The target was a glutaredoxin family protein from Bacillales: MEKKVVLWSSYTCQLCTDLKLFFEEHQITYENQDMKKDDSLRDIIEAKYGIRKAPVVEVGDDVVIGGGQWSEENWKQLKELLNLSEAVK

The starting binder was a 90-residue minibinder: QYLSREEAKKRVKEWVERFIKIAPGKSPDKAFELLKILFASRPSLYRVGIDNVDDIMEKLRKRFGAKNFTREMKEKYVEEFKKFLKKNLR

Here is the predicted structure of the unmutated complex.
């Protein structure tokens, strides 16, 4: 089964914008769930992950949780899940 | 990575139970919409969702109360949930 990518985002969040540009640059198909346009969507990631803040990226059965921030470690994890690990260790 | 069947069942139970607790104040229609989205983001859970939909909807019905979440509504949501997830199952 091909991995599904879902971005839980806010349209005012620069980190989310950076992630969208990254997905587009690498031609990664993703579904966007904008929690600022529909605040009730936050209930879903709260139920799943215990947080209500963007960014959160689901890749198949895995998740990378930023939750109000997005670190180099989050980037590393995401790239590994997408088979795009090009970072120097 | 794909979850095992047992891990998928455990995950569905945990997420649904937490969702039902968190989503008070929503209409039954809105709660149902959100629940569909909860499952749709994780394809490995579709089969477990389909197989357990009656129990899941009964838990929602109990949370909202029979006056607000009728048996007719439950039957409609059950059929719609199955159709929705089967449409996304490949």
């Amino acid at each position: 089964m091909e991995k599904k990518v879902v971005l839980w985002s806010s349209y005012t969040c620069q980190l989310c914008t950076d992630l969208k540009l990254f997905f587009e640059e690498h031609q990664i198909t993703y579904e966007n769930q904008d929690m600022k346009k529909d605040d009730s969507l936050r209930d879903i990631i709260e139920a799943k992950y215990g947080i209500r803040k963007a960014p959160v990226v689901e890749v198949g059965d895995d998740v990378v949780i930023g939750g109000g921030q997005w670190s180099e470690e989050n980037w590393k994890q995401l790239k590994e899940l997408l088979n795009l690990s090009e970072a120097v260790k | 990575q794909y979850l095992s069947r047992e891990e998928a069942k455990k995950r569905v139970k945990e997420w649904v139970e937490r969702f039902i607790k968190i989503a008070p104040g929503k209409s039954p229609d809105k709660a149902f919409e959100l629940l569909k989205i909860l499952f749709a983001s994780r394809p490995s859970l579709y089969r477990v969702g389909i197989d357990n939909v009656d129990d899941i909807m009964e838990k929602l019905r109990k949370r909202f109360g029979a006056k607000n979440f009728t048996r007719e509504m439950k039957e409609k949501y059950v059929e719609e949930f199955k159709k929705f997830l089967k449409k996304n199952l490949r």

On the target, the site combined a helical face (Ser40, Leu41, Asp43, Ile44, Ala47, Lys48, Tyr49), strand residues (Val6, Trp8, Glu31, Gln33, Glu58) and loop residues including Lys4, Asp38 and Asp61. All structures and outcomes here were computed, and none was measured. Each mutant carried two binder mutations and was compared with the incumbent, the best design so far.

The first mutant changed Tyr2 to Ser and Ser41 to Thr. Tyr2 grazed target Asp61, while Ser41 lay against target Val6 and hydrogen-bonded to Lys48 and Glu58. Predicted binding was essentially unchanged, so the incumbent stayed. Thr41 kept both bonds and also reached target Trp8, without evident benefit in this pairing.

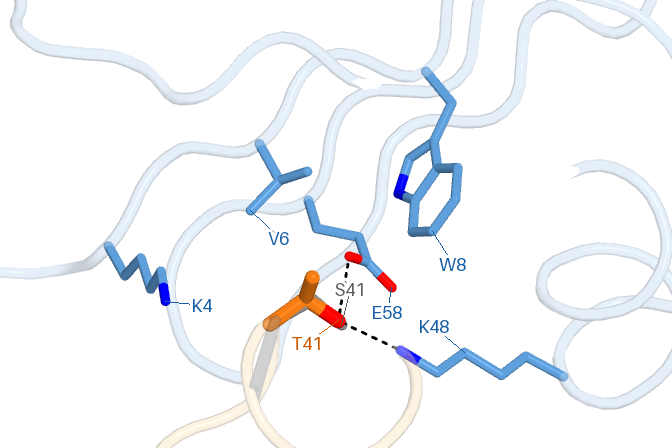
Ser41 to Thr, with the old side chain gray, the new one orange, and target residues, including Val6, Trp8, Lys48 and Glu58, blue. Here and below, any dashes link polar atoms that lie close in one sampled model; the text goes by what most predictions agree on, which may be fewer bonds.

Next came Leu38 to Lys and Ser41 to His. Leu38, on the binder's second helix, rested on target Ile44 and Lys48, and its backbone hydrogen-bonded to Lys48. Predicted affinity fell far below the incumbent's. No reliable pose emerged. A positive charge beside target Lys48 or a ring in serine's small space could have been responsible.

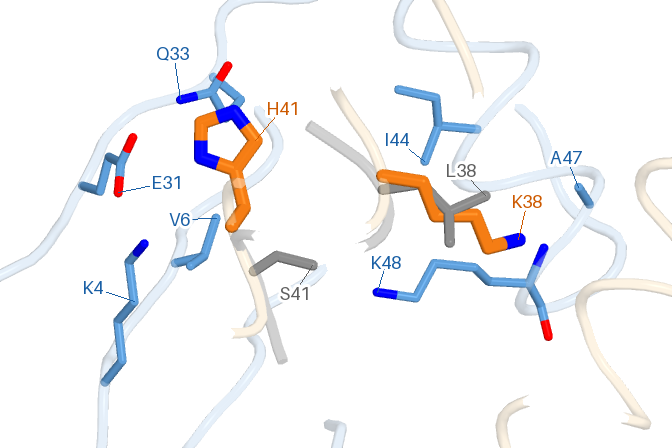
Leu38 to Lys and Ser41 to His, with target Val6, Ile44 and Lys48.

Gln1 to Arg was paired with Lys26 to Val. Gln1 only skimmed the target, whereas loop residue Lys26 touched target Ser40 and formed a salt bridge with Asp43. Mutant and incumbent were predicted to bind about equally. Arg1 made a backbone hydrogen bond with target Asp62, and Val26 held no lasting contact, suggesting the salt bridge was dispensable or its loss offset.

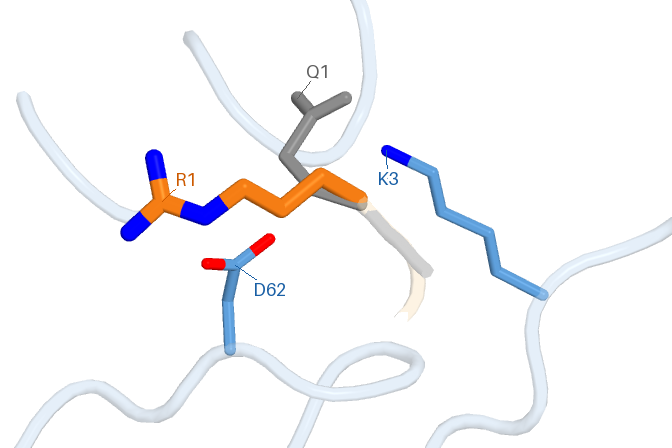
Gln1 to Arg, with target Lys3 and Asp62.

Leu3 to Ala came with Arg18 to Ile. Leu3 contacted target Asp61, and Arg18, on the first helix, hydrogen-bonded to the backbone of target Ala47 and Lys48. The model expected largely unaltered binding. Ile18 still lay against Ala47, and binder Tyr2 settled on Asp61 as Ala3 let go, perhaps compensating.

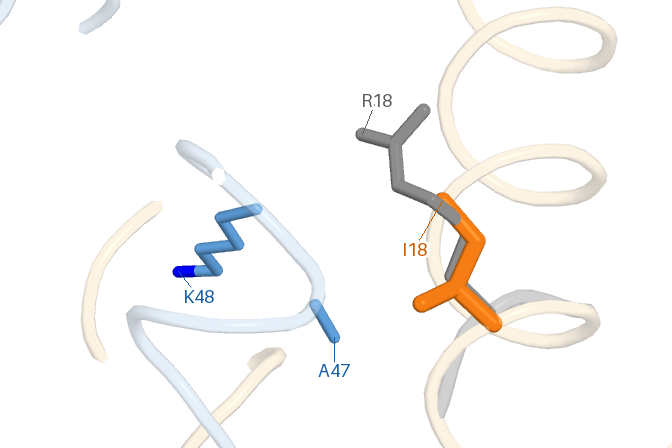
Arg18 to Ile, with target Ala47 and Lys48.

Another mutant changed Ile37 to Ala and Arg42 to Tyr. Ile37 leaned on target Ile44. Loop residue Arg42 sat near the like charge of target Lys48, but formed a salt bridge with Glu58 and hydrogen bonds to Tyr49 and the backbone from Gly60 to Asp62. Predicted binding decreased. Tyr42 kept the Tyr49 bond but lost the rest of that polar network, and Ala37 only brushed the target; either loss could have mattered.

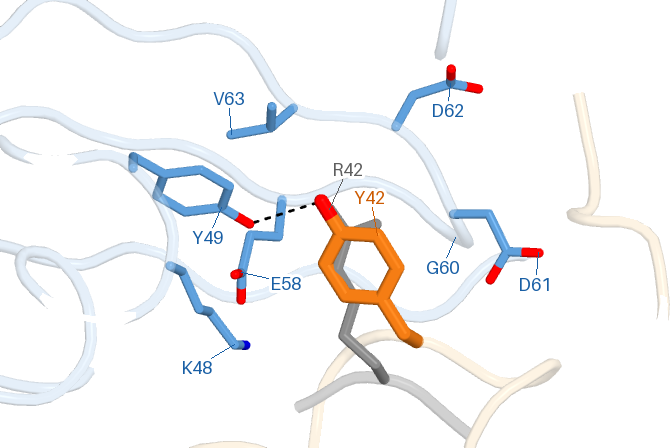
Arg42 to Tyr, with target Tyr49, Glu58 and Asp61.

Lys30 to Glu accompanied Arg42 to Phe. Lys30 formed a salt bridge with target Asp38 and a hydrogen bond with Ser40. Computed affinity stood below the incumbent's. Glu30 disengaged, plausibly repelled by Asp38, and Phe42 lay against target Glu58 and Asp61, acidic groups to which it could offer no good polar partner.

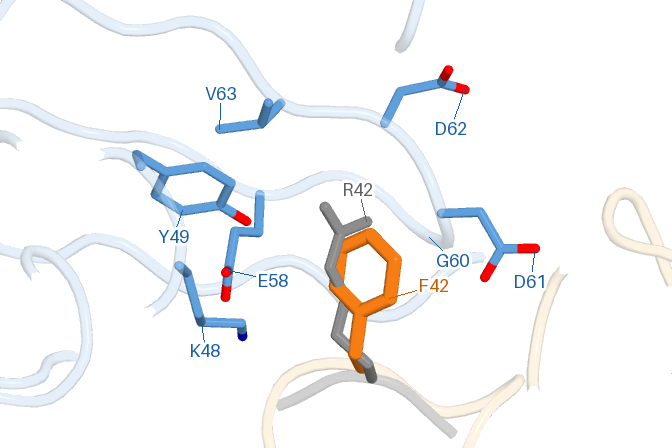
Arg42 to Phe, with target Tyr49, Glu58 and Asp61.

Lys26 to Tyr was tried with Leu34 to Gln. Leu34 covered target Ser40, Leu41 and Ile44, near where Lys26 met Asp43. The mutant was predicted to bind more weakly than the incumbent. Both new residues hydrogen-bonded to target Ser40, and Tyr26 also to Asp43, but Gln34 lost Leu41. The added polar bonds may not have repaid the lost hydrophobic cover.

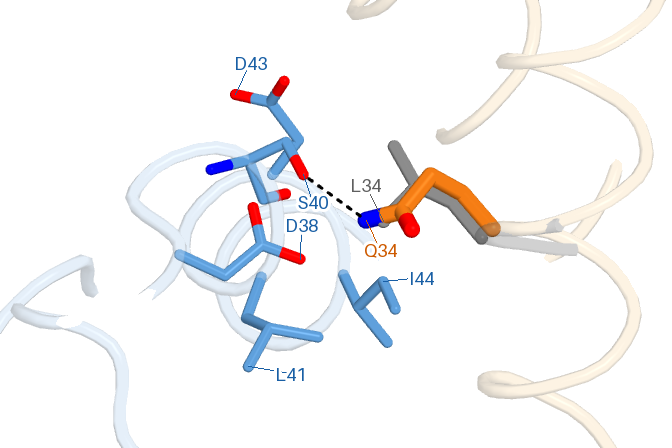
Leu34 to Gln, with target Ser40, Leu41 and Ile44.

Ser41 to Gln and Ser44 to Lys replaced two hydroxyls, the first bonded to target Lys48 and Glu58, the second to Asp61. The model expected diminished binding. Gln41 reached target Val6 and Trp8, but all three hydrogen bonds vanished, as did binder Leu38's backbone bond. The longer side chains probably overshot partners that lay close by.

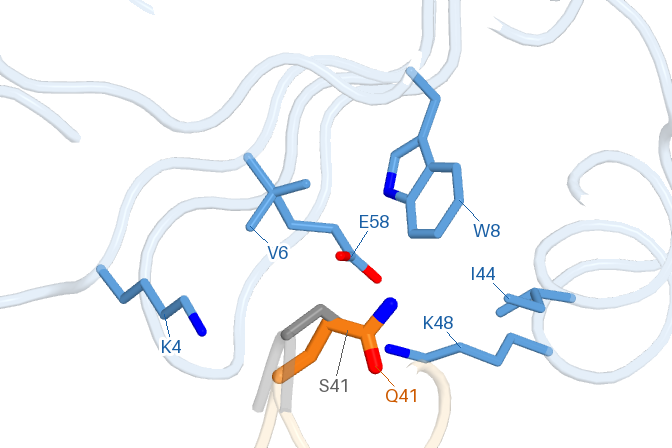
Ser41 to Gln, with target Val6, Trp8, Lys48 and Glu58.

On the first helix, Arg18 went to Tyr and Phe19 to His. Arg18 gripped target Ala47 and Lys48, while Phe19 lightly touched Asp43 and Ala47. Predicted binding dropped sharply. Neither replacement engaged firmly, and binder residues 26, 38 and 41 also lost contacts. Since isoleucine had been tolerated at 18, the new rings may have disturbed how the helices sat, beyond simply removing arginine's bonds.

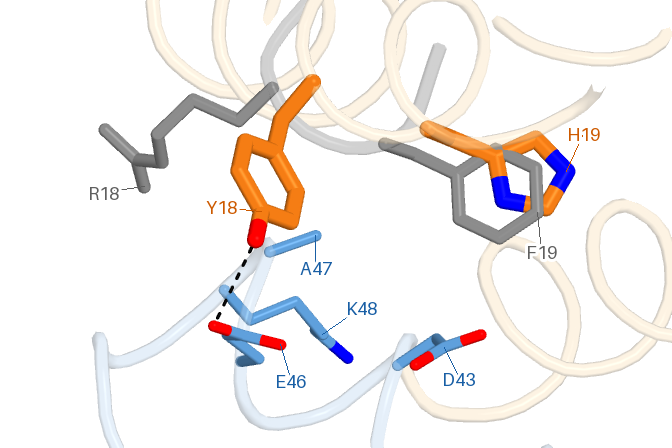
Arg18 to Tyr and Phe19 to His, with target Asp43, Ala47 and Lys48.

Leu34 to Gly was combined with Ala40 to Gln. Leu34 covered the target's helix, and Ala40 made a backbone hydrogen bond with target Lys4. Modelled affinity lay well below the incumbent's. Gln40 bonded to target Glu31 and Gln33 instead, while Gly34 scarcely reached Ile44. Glycine removed a hydrophobic side chain and may also have loosened the helix.

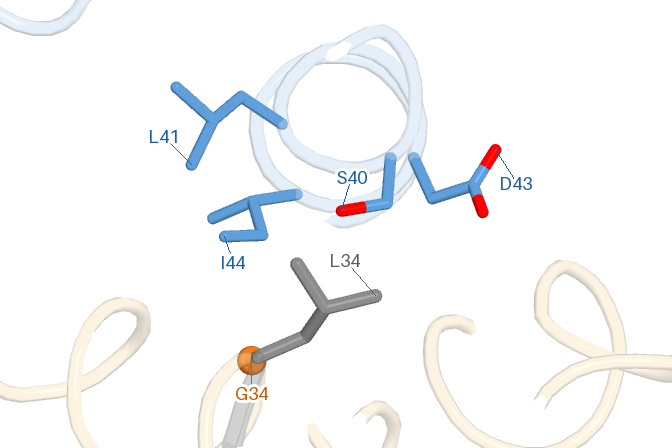
Leu34 to Gly, with target Ser40, Leu41 and Ile44.

Tyr2 to Glu and Arg42 to Asp altered two residues near target Asp61, with Arg42 also paired to Glu58. The mutant was predicted to bind far more weakly. Neither acid held a contact, the binder shifted, and its Lys30 lost the salt bridge to target Asp38. Repulsion from the target's acidic patch was a likely cause.

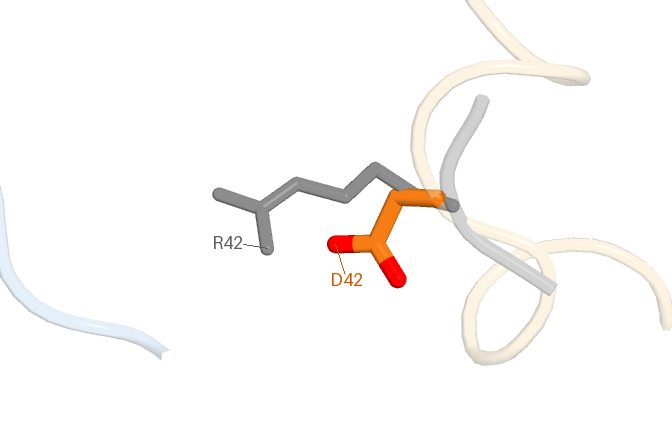
Arg42 to Asp, with the old binder laid onto the new pose and no target residue near enough to draw.

Arg18 to Lys and Leu38 to Val changed two residues that both hydrogen-bonded to target Lys48. The model expected greatly diminished binding. Lys18 lost arginine's bonds and binder Leu34 slipped off target Leu41, but Val38 kept leucine's partners. The contacts did not fully explain so large a drop.

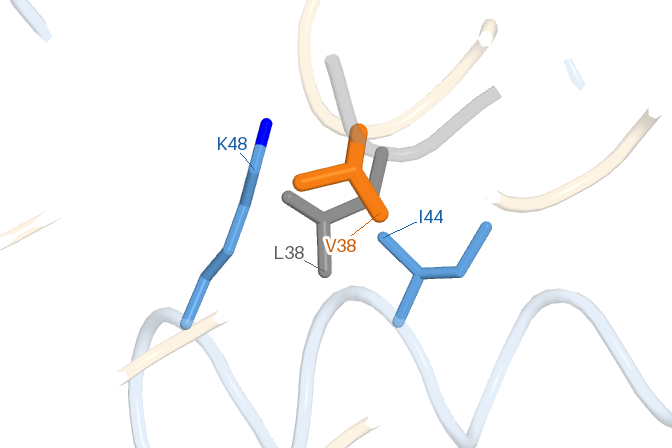
Leu38 to Val, with target Ile44 and Lys48.

Gln1 to Met joined Leu38 to Ile, changing the loosely engaged terminus and the residue over target Ile44 and Lys48. Predicted binding declined. Met1 gained a backbone bond with target Asp62, and Ile38 retained leucine's contacts, leaving no obvious cause. Isoleucine, like valine, branches next to the backbone and may have suited this helical position less well.

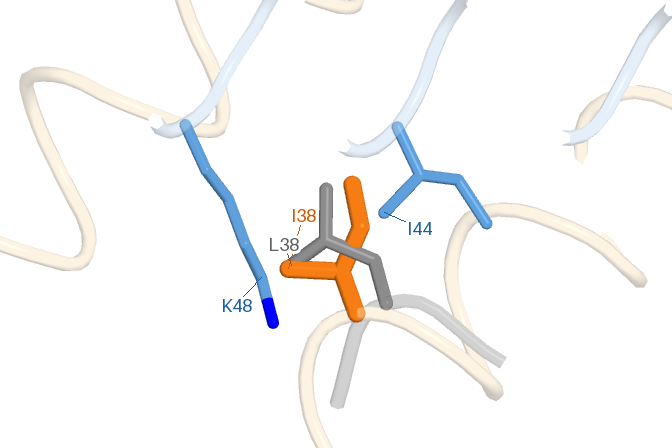
Leu38 to Ile, with target Ile44 and Lys48.

Ile37 to Tyr was then paired with Leu38 to Ile, at neighboring positions that both rested on target Ile44. Computed affinity stood far below the incumbent's. Tyr37 spread onto target Gln33 and Leu41, while Ile38 kept only its backbone bond. The bulky ring may have pried its neighbor off the surface.

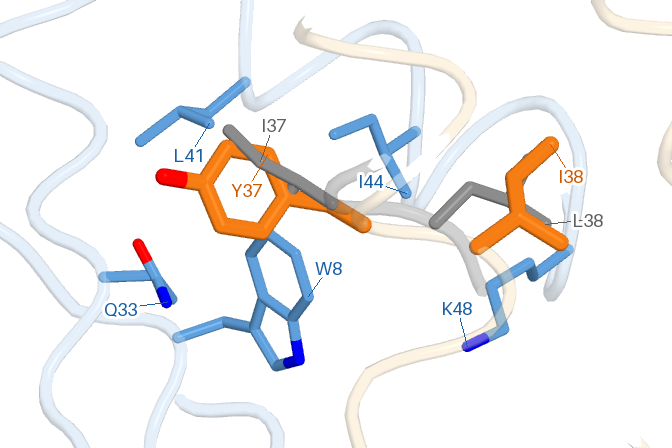
Ile37 to Tyr and Leu38 to Ile, with target Gln33, Leu41, Ile44 and Lys48.

Ser41 to Thr returned alongside Glu75 to Lys. Ser41 bonded to target Lys48 and Glu58, whereas Glu75, on the fourth helix, had no stable target contact. This mutant was predicted to bind more tightly and became the incumbent, carrying both mutations forward. Thr41 again kept the bonds and reached target Trp8, and Lys75 stayed off the interface. Threonine had brought no gain alongside Ser2, so the added packing was an uncertain explanation; long-range charge effects may have contributed.

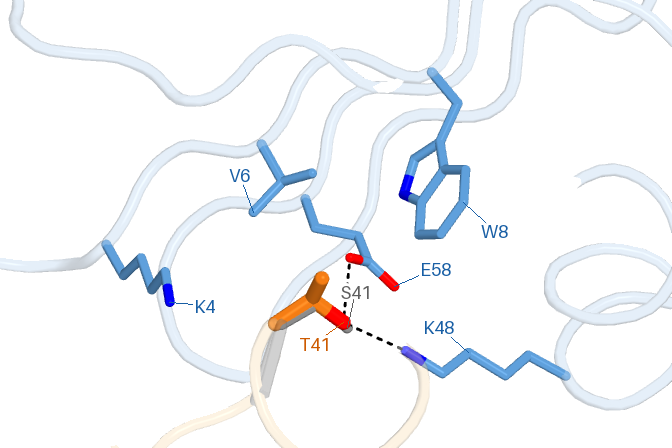
Ser41 to Thr, with target Val6, Trp8, Lys48 and Glu58.

On that background, Lys30 went to Thr and Leu38 to Trp. Lys30 held target Asp38 and Ser40, and Leu38 covered Ile44 and Lys48. The model expected much weaker binding. It found no dependable pose, perhaps because tryptophan was too large and threonine could not replace the salt bridge.

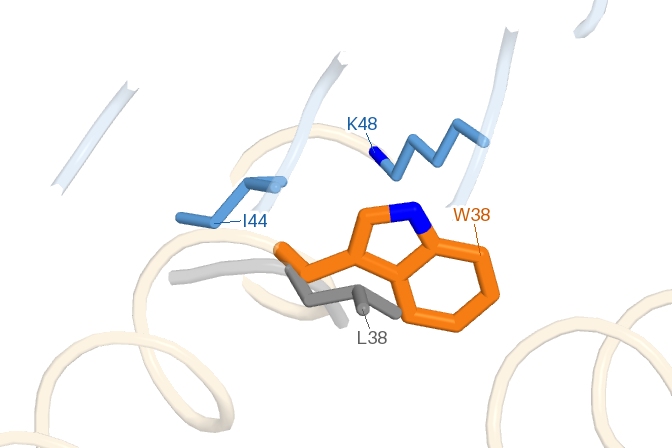
Leu38 to Trp, laid onto the earlier design's pose, with target Ile44 and Lys48.

Phe19 to Trp came with Leu38 to Glu. Phe19 now lay against target Ala47, and Leu38 against Ile44 and Lys48. Predicted binding decreased steeply. Again the pose was uncertain. Although glutamate might in principle pair with Lys48, burying a charge against Ile44 was probably costly, and the larger ring at 19 may have added strain.

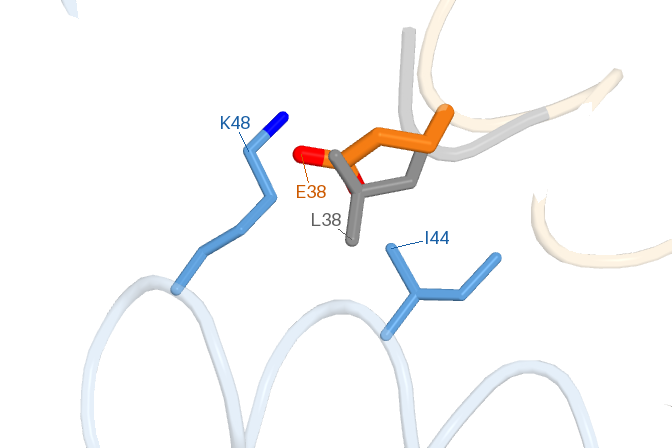
Leu38 to Glu, with target Ile44 and Lys48.

Lys26 to Tyr was combined with Arg42 to Ser. Lys26 met target Ser40 and Asp43, while Arg42 paired with target Glu58 close to the positive Lys48. Predicted affinity rose above the incumbent's, and both mutations were kept. Tyr26 lay against Ser40 and Asp43 and hydrogen-bonded to the latter. Ser42 gave up arginine's network but bonded to Lys48, plausibly relieving repulsion without the bulk of a ring or the charge of aspartate. Some contacts were lost nearby, including binder Thr41's bond to Glu58, and neither mutation was tested alone.

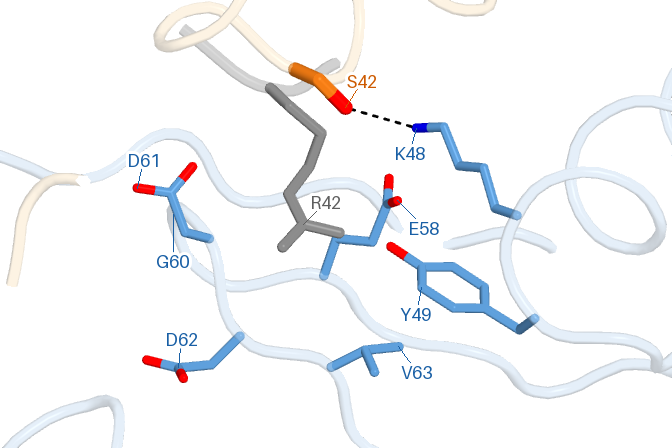
Arg42 to Ser, with target Lys48, Tyr49, Glu58 and Asp61.

That mutant was the best overall, with a confidently modelled interface and far better predicted binding than the start. It carried Lys26 to Tyr, Ser41 to Thr, Arg42 to Ser and Glu75 to Lys: QYLSREEAKKRVKEWVERFIKIAPGYSPDKAFELLKILFATSPSLYRVGIDNVDDIMEKLRKRFGAKNFTREMKKKYVEEFKKFLKKNLR

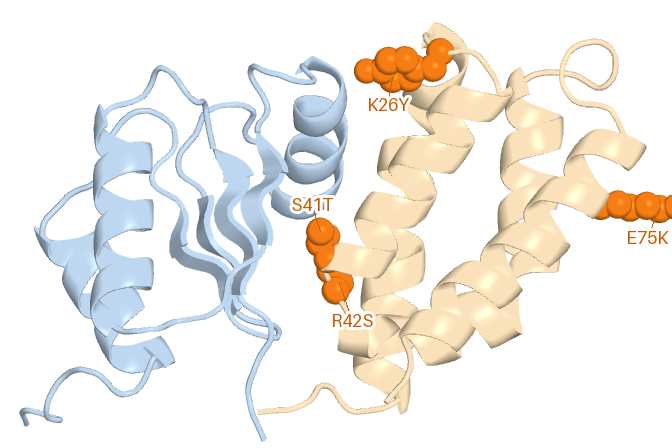
The final complex, with the target pale blue, the binder pale orange, and side chains that differ from the start as orange spheres.

The predictions favored a binder that covered target Ile44 and its neighbors with medium-sized aliphatic side chains: Leu34, Ile37 and especially Leu38, where every replacement belonged to a mutant predicted to bind more weakly. Around target Lys48 they favored small hydroxyls, Thr41 and Ser42, with Ser44 bonding to target Asp61. Along the target's helix they favored Lys30 opposite Asp38, Tyr26 against Asp43, and retaining Arg18 and Phe19 near Ala47, although Ile18 was tolerated. The binder's N-terminus appeared more forgiving.

Allowing that every mutation was judged in a pair, the predictions disfavored charge, bulk or early branching at binder position 38, glycine or glutamine at 34, long side chains at 41, rings at 42, and acids facing the target's Asp38 or its Glu58 and Asp61 patch.